Biochemist: The target is a PRTase-CE domain-containing protein from Alphaproteobacteria.

Its sequence: MQIFDQRNPSLPEAVFDRLLDTSRKHTWLRRRHERLEQLLASCASNDERLLICDILDRFTYVNGDYLADCLEKIGDRIVKTWGCTNDNTVIVAMDKSRYADSSSAIAWMIKPVLANLGDWETNTIYKNLTDAINAVEDGQKIVVVDEFVGSGKTLSGRLKWISDELKEKGKSVEIYVAIVAAMEVCKQKDFSCAADFYATIWMKQAINDYCSGKCLADAIDLMLGMEGLLHPAYGNLQMKKYSLGYKKTQSAYYLENGNPPNNNFPIFWWKLMKDGTRRRPLLPRV

The starting binder: MRDRRDDRDDRDDRDRRDDRIYDRLKEELLALYRIIEDTPDDYFRVLFLLKQIFFEFVDFVFDR

Computed backbone of the complex, before any changes:
Amino acid sequence: MQIFDQRNPSLPEAVFDRLLDTSRKHTWLRRRHERLEQLLASCASNDERLLICDILDRFTYVNGDYLADCLEKIGDRIVKTWGCTNDNTVIVAMDKSRYADSSSAIAWMIKPVLANLGDWETNTIYKNLTDAINAVEDGQKIVVVDEFVGSGKTLSGRLKWISDELKEKGKSVEIYVAIVAAMEVCKQKDFSCAADFYATIWMKQAINDYCSGKCLADAIDLMLGMEGLLHPAYGNLQMKKYSLGYKKTQSAYYLENGNPPNNNFPIFWWKLMKDGTRRRPLLPRV
Amino acid sequence: MRDRRDDRDDRDDRDRRDDRIYDRLKEELLALYRIIEDTPDDYFRVLFLLKQIFFEFVDFVFDR
């Protein structure tokens, strides 16, 4: 079976009209023309195509200028609202992973913003949580930075871990969190260890927060139908784990030139069809 | 010039003119779509190529 085999070749005027409006609003889709075509060509119905257009209309795309604005807001929050200085603060990337991650990139990118706001030094900006906990002194502040928060489970657990480590070391430290983009669903988690949690962008679940009742049930069934054409498992990935996005987060988000979160709907990033053919996904992910 | 009121805090008059020009260009593309709809079944690829060309033309009109 070839990658270009269409499940439903019809593209009614109303669907084409929606696609034009979505592509005008979301100019980044124009650079992904072939990937978008393949995604829509693989749909079993035009209701699936319309749902994709709805989700794309709700999509949060953060280009370089938008990110720069977000980082300035984060810098202002750190310095002007939280009163953080080079002498009283340690800034640290949120993720403890040994692999390349976006939280370290955010920590690196805020350096010039902080440089414009005060006499900040590299030795206050850490990529490693353990090093930051060891370096921070009693009575100081820790600012944890990250690109994206999905369900909030990892963040909540990480904040508790930081709080417990500081307590074990006998340090009374104010913990702050600064995030580029967060899913509103994360507010259901306990962040009380942090003195403040700031996100520059708040995002809704792309299906559940936009409809209810039968509309919601129908939209979920359409999405699950599209996922049903994807390979149920490849490598260490299982569709059961990522259906509707990791932790059912229903994310529709991308930071330009970054790695998209696995909280995005798998139709946007899954590499393999059920029949064994490979996809060129709209938002390729490692 | 319609801009005698342009000290208002609305959208840029250029943005409004651009929206009107875009809408007219889209109307012409949809007219072409209606002609193509009567053609053979592989028009899905053709419509996506027309979409690509359309936005290249839109970008040319507004970026020049």

Where is the site?

Structural biologist: Near the target's N-terminus, where the binder's two helices meet a hydrophobic surface including Leu11, Phe16, Leu19, Leu20 and Leu40, edged by charged residues. All structures and binding changes here come from computation rather than experiment.

Biochemist: What about substituting the binder's Arg14 to Phe, Phe55 to Leu and Val61 to Ala?

Structural biologist: Only Phe55 has steady contacts, against the target's Leu20, Ser23, Arg24 and Arg30. This mutant is expected to reduce affinity and has no reliable pose. Leucine may cover that patch less well, though the substitutions can't be separated.

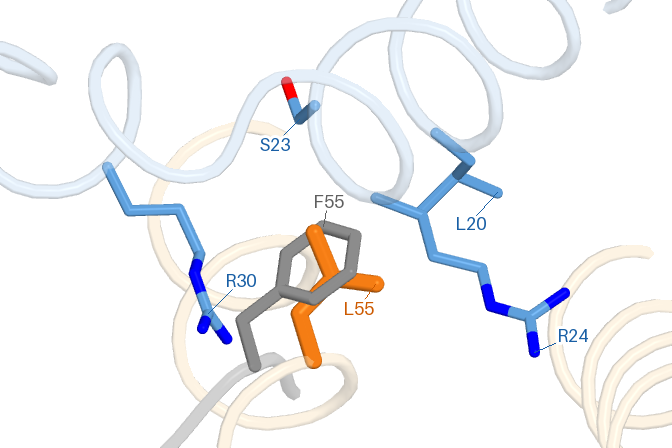
Phe55 to Leu beside target Leu20, Ser23, Arg24 and Arg30, with the old side chain gray, the new one orange and target residues blue. Throughout, dashed lines are the polar contacts of just the one model drawn; the description keeps to bonds found in a majority of the models.

Biochemist: And Phe44 to Tyr, Arg45 to Leu and Phe54 to Val?

Structural biologist: Phe44 nestles among the target's Pro9, Leu11, Leu40 and Ala41, Arg45 pairs with its Glu37, and Phe54 grazes its Leu20. The modelled interaction gets weaker, with placement uncertain. Burying a hydroxyl or losing the salt bridge could contribute.

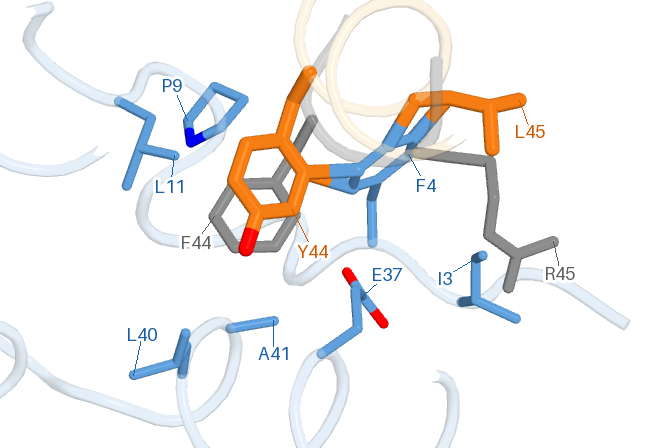
Phe44 to Tyr and Arg45 to Leu, near target Leu11, Glu37 and Leu40.

Biochemist: Asp10 to Gly alone?

Structural biologist: Asp10 makes no lasting target contact. The substitution is predicted to be harmless but no help, and glycine makes none either. The starting binder remains the best design so far.

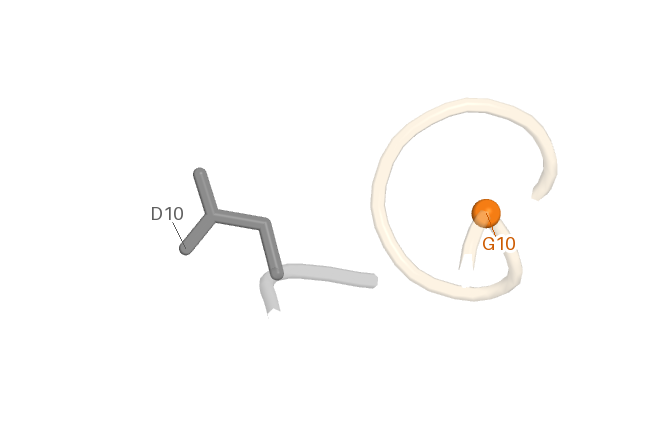
Asp10 to Gly, with the old binder overlaid on the new pose and no target residue nearby.

Biochemist: What does Phe55 to Val do?

Structural biologist: It removes the ring lying across the target's Leu20 and Arg24, and is expected to reduce affinity. No dependable pose emerges. Valine is probably too short to span that surface, and it favors helices less.

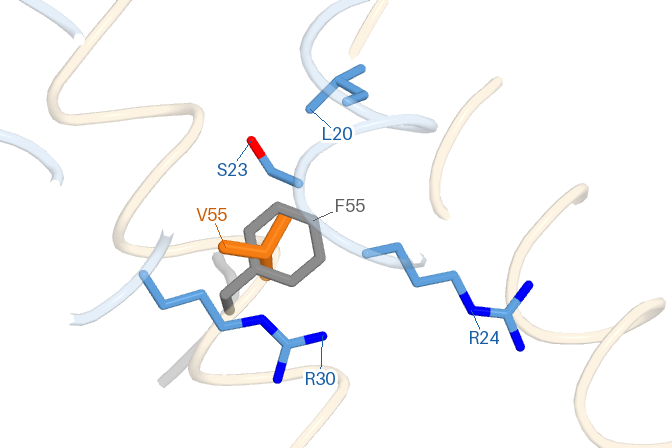
Phe55 to Val, with target Leu20, Ser23, Arg24 and Arg30.

Biochemist: Lys26 to Ile, Tyr43 to Phe and Phe48 to Tyr?

Structural biologist: Lys26 forms salt bridges with the target's Asp17 and Asp21, Tyr43 brushes its Pro9, and Phe48 sits against its Leu19, His33, Leu36 and Leu40. The combination is predicted to be harmful, leaving the pose unresolved. Lost charge pairing or a hydroxyl among leucines might explain it.

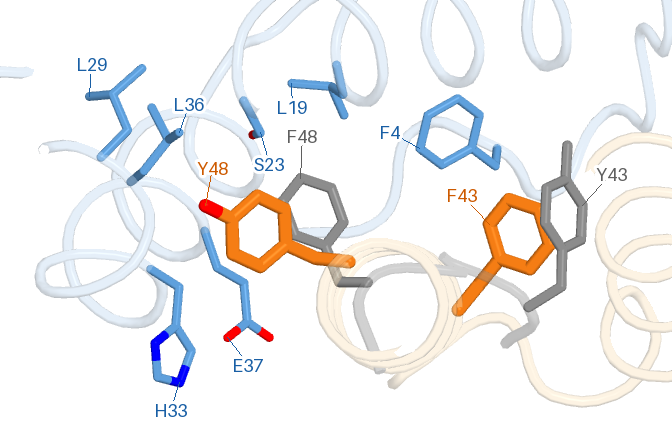
Phe48 to Tyr and Tyr43 to Phe, with target residues including Leu19, His33 and Leu36.

Biochemist: And just Lys26 to Met?

Structural biologist: Besides its salt bridges, Lys26 rests on the target's Leu20. The modelled interaction gets weaker, without a trustworthy pose. Methionine is similarly long but neutral, which suggests that the positive charge matters.

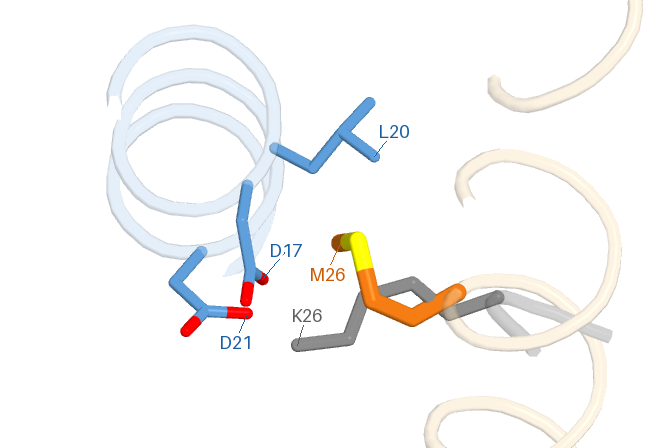
Lys26 to Met, overlaid on the earlier pose beside target Asp17, Leu20 and Asp21.

Biochemist: How about Asp10 to Gly with Glu27 to Lys and Arg34 to Glu?

Structural biologist: Of these, only Arg34 engages the target, through a salt bridge to Glu13. The mutant is expected to enhance affinity greatly and becomes the best design so far. None of the new side chains makes steady contact, but the binder's Tyr22 gains a hydrogen bond to target Asp21, and its Leu30 settles against target Glu13 and Asp17. The helix may sit more snugly, though no single substitution can take the credit.

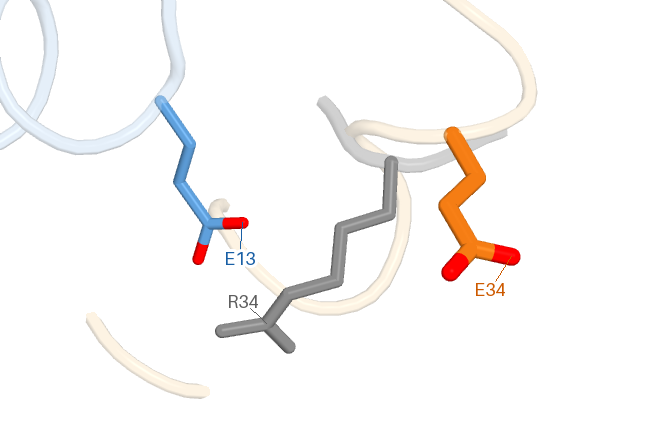
Arg34 to Glu, with target Glu13.

Biochemist: From there, Tyr22 to Phe, Leu30 to Ile and Tyr33 to Val?

Structural biologist: Tyr22 hydrogen-bonds to the target's Asp21 and Leu20 backbone, Leu30 touches its Phe16, and Tyr33 bonds to its backbone from Leu11 to Glu13. The modelled interaction gets much weaker, with no convincing pose. Removing both tyrosine hydroxyls plausibly loosens the first helix.

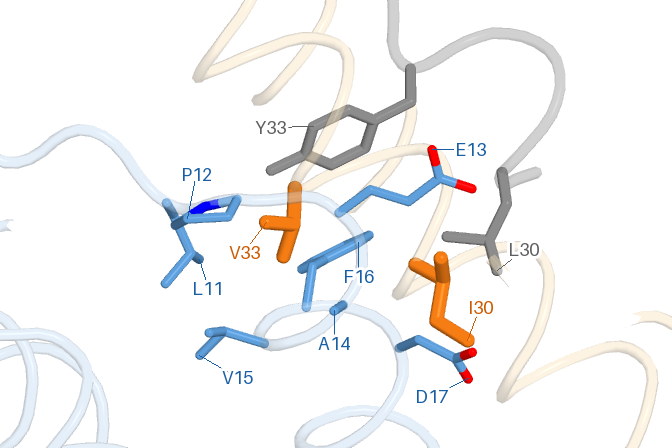
Tyr33 to Val and Leu30 to Ile, overlaid on the earlier pose near target Leu11, Glu13 and Phe16.

Biochemist: Phe48 to Tyr, Phe54 to Trp and Phe55 to Tyr?

Structural biologist: All three rings lie against target leucines: Phe48 against Leu19, Leu36 and Leu40, the others against Leu20. This is predicted to be very harmful, and placement becomes unreliable. Larger, more polar rings may fit poorly there.

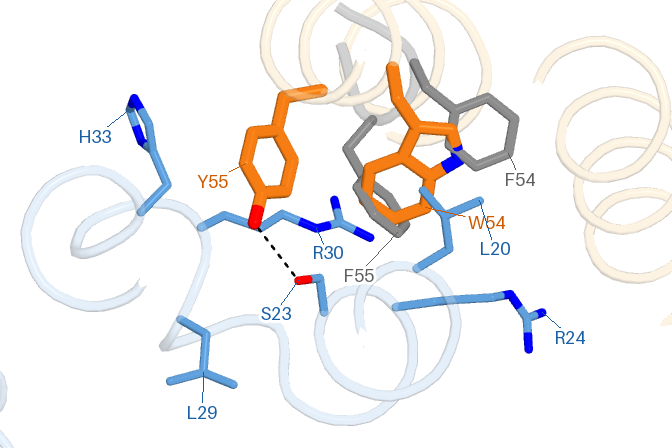
Phe55 to Tyr and Phe54 to Trp, near target Leu20, Arg24 and Arg30.

Biochemist: What of Tyr43 to Leu?

Structural biologist: Tyr43 now leans on the target's Ser10 and Leu11, hydrogen-bonding to the latter's backbone. The substitution is predicted to be helpful and is carried forward. Yet Leu43 has no steady target contact, and the binder's Tyr33 loses its bond to the backbone of target Pro12, so the contacts don't explain the gain.

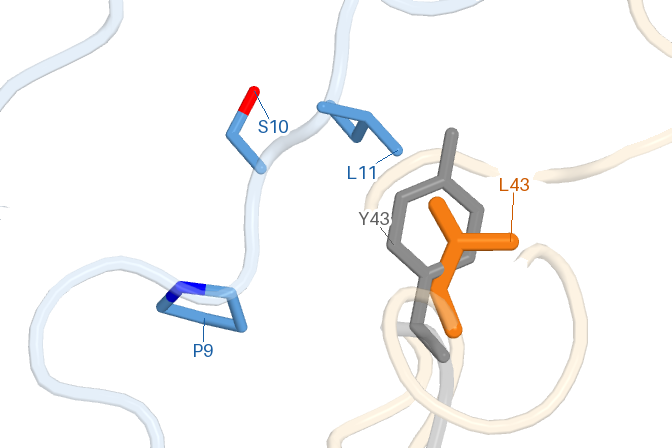
Tyr43 to Leu, beside target Pro9, Ser10 and Leu11.

Biochemist: Asp9 to Pro, Tyr33 to His and Phe44 to Leu?

Structural biologist: Asp9 has no steady partner, Tyr33 covers the target's Pro12, Glu13 and Phe16, and Phe44 reaches its Gln6, Leu11, Leu40, Ala41 and Arg49. The mutant is expected to reduce affinity sharply. His33 keeps the tyrosine's contacts, but Leu44 loses Gln6, Leu40 and Arg49 while picking up target Glu37, and the binder's Tyr22 loses its bond to target Asp21. An underfilled pocket is one plausible cause.

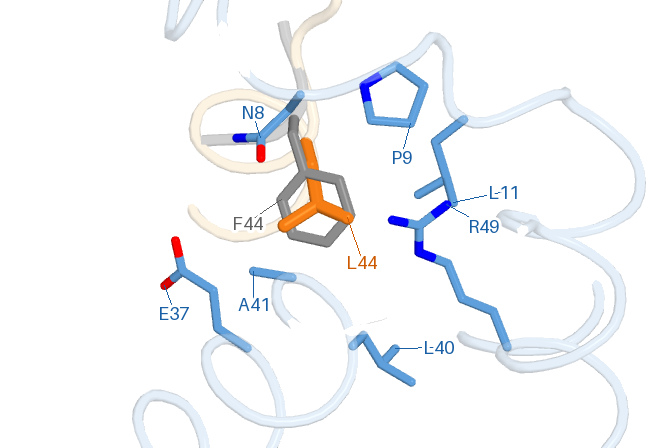
Phe44 to Leu, among target Leu11, Glu37, Leu40, Ala41 and Arg49.

Biochemist: Asp19 to Asn, Lys26 to Ser and Phe55 to Lys?

Structural biologist: Asp19 pairs with the target's Arg24, Lys26 with its aspartates, and Phe55 lies against its Arg24 and Arg30. The modelled interaction gets far weaker, and the pose is uncertain. Lost salt bridges and a lysine facing arginines could both hurt.

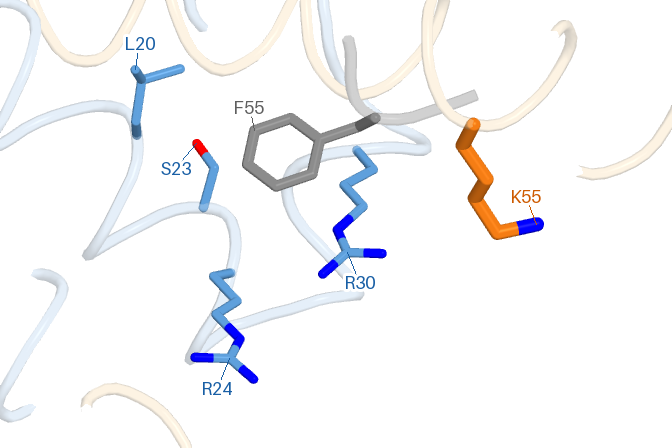
Phe55 to Lys, overlaid on the earlier pose near target Leu20, Arg24 and Arg30.

Biochemist: Phe48 to Arg, Phe55 to Trp and Asp59 to Val?

Structural biologist: Phe48 contacts the target's Leu19, Glu37 and Leu40, Phe55 covers its Leu20, and Asp59 pairs with its Arg30. The set is predicted to be strongly harmful, with no credible pose. A charge among leucines, an oversized ring and a missing salt bridge are all suspects.

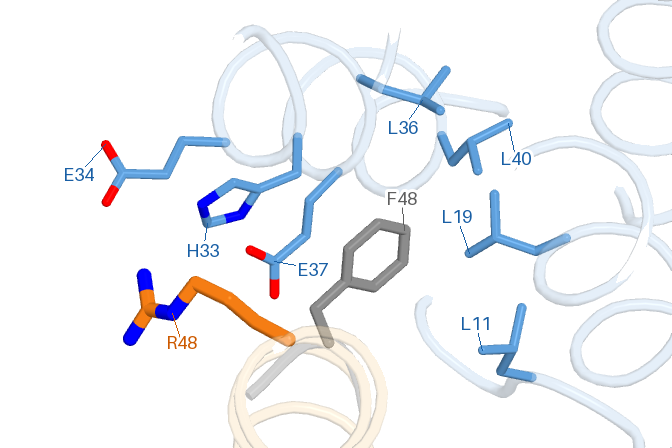
Phe48 to Arg, near target Leu19, His33, Glu37 and Leu40.

Biochemist: Arg45 to His, Phe48 to Met and Val61 to Ala?

Structural biologist: Arg45 forms a salt bridge with the target's Glu37, Phe48 occupies the patch around its Leu19 and Leu40, and Val61 has no steady contact. These substitutions are expected to enhance affinity and are kept. His45 hydrogen-bonds to Glu37 and reaches the target's Met1 and Ile3, while Met48 retains the ring's contacts and adds target His33. Broader coverage and a flexible nonpolar side chain may both help.

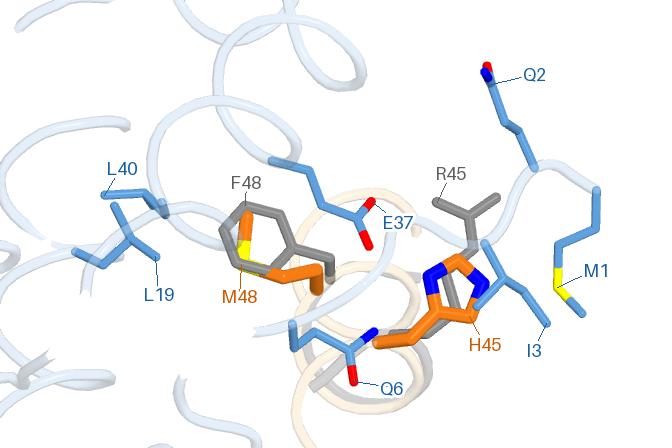
Phe48 to Met and Arg45 to His, with target Met1, Ile3, Leu19, Glu37 and Leu40.

Biochemist: Which design is best overall?

Structural biologist: That one, with a confidently modelled interface and much stronger predicted binding than the start.

Its sequence: MRDRRDDRDGRDDRDRRDDRIYDRLKKELLALYEIIEDTPDDLFHVLMLLKQIFFEFVDFAFDR

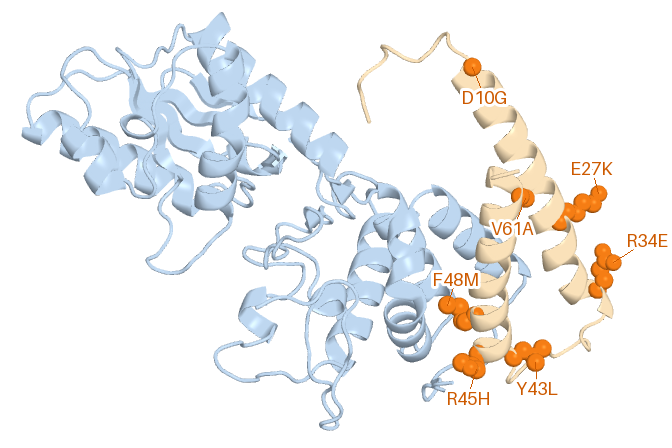
The final complex, with the target pale blue, the binder pale orange and substituted side chains as orange spheres.

Biochemist: So what does this target want?

Structural biologist: The predictions favor a nonpolar core with complementary charges around it. Single substitutions support the binder's Phe55 over target Leu20 and Arg24, Lys26 facing target Asp17 and Asp21, and leucine rather than tyrosine at binder position 43.

Grouped substitutions more tentatively favor Phe44 filling the pocket by target Leu11 and Leu40, Met48 against target Leu19, His45 beside target Glu37, and hydrogen-bonding tyrosines at binder positions 22 and 33. They also support keeping the Lys27 and Glu34 combination, and the binder's Asp19 and Asp59 opposite target Arg24 and Arg30. The predictions argue against neutralizing Lys26 or shrinking Phe55 and, less firmly, against hydroxyls or charges at binder positions 44, 48 and 55.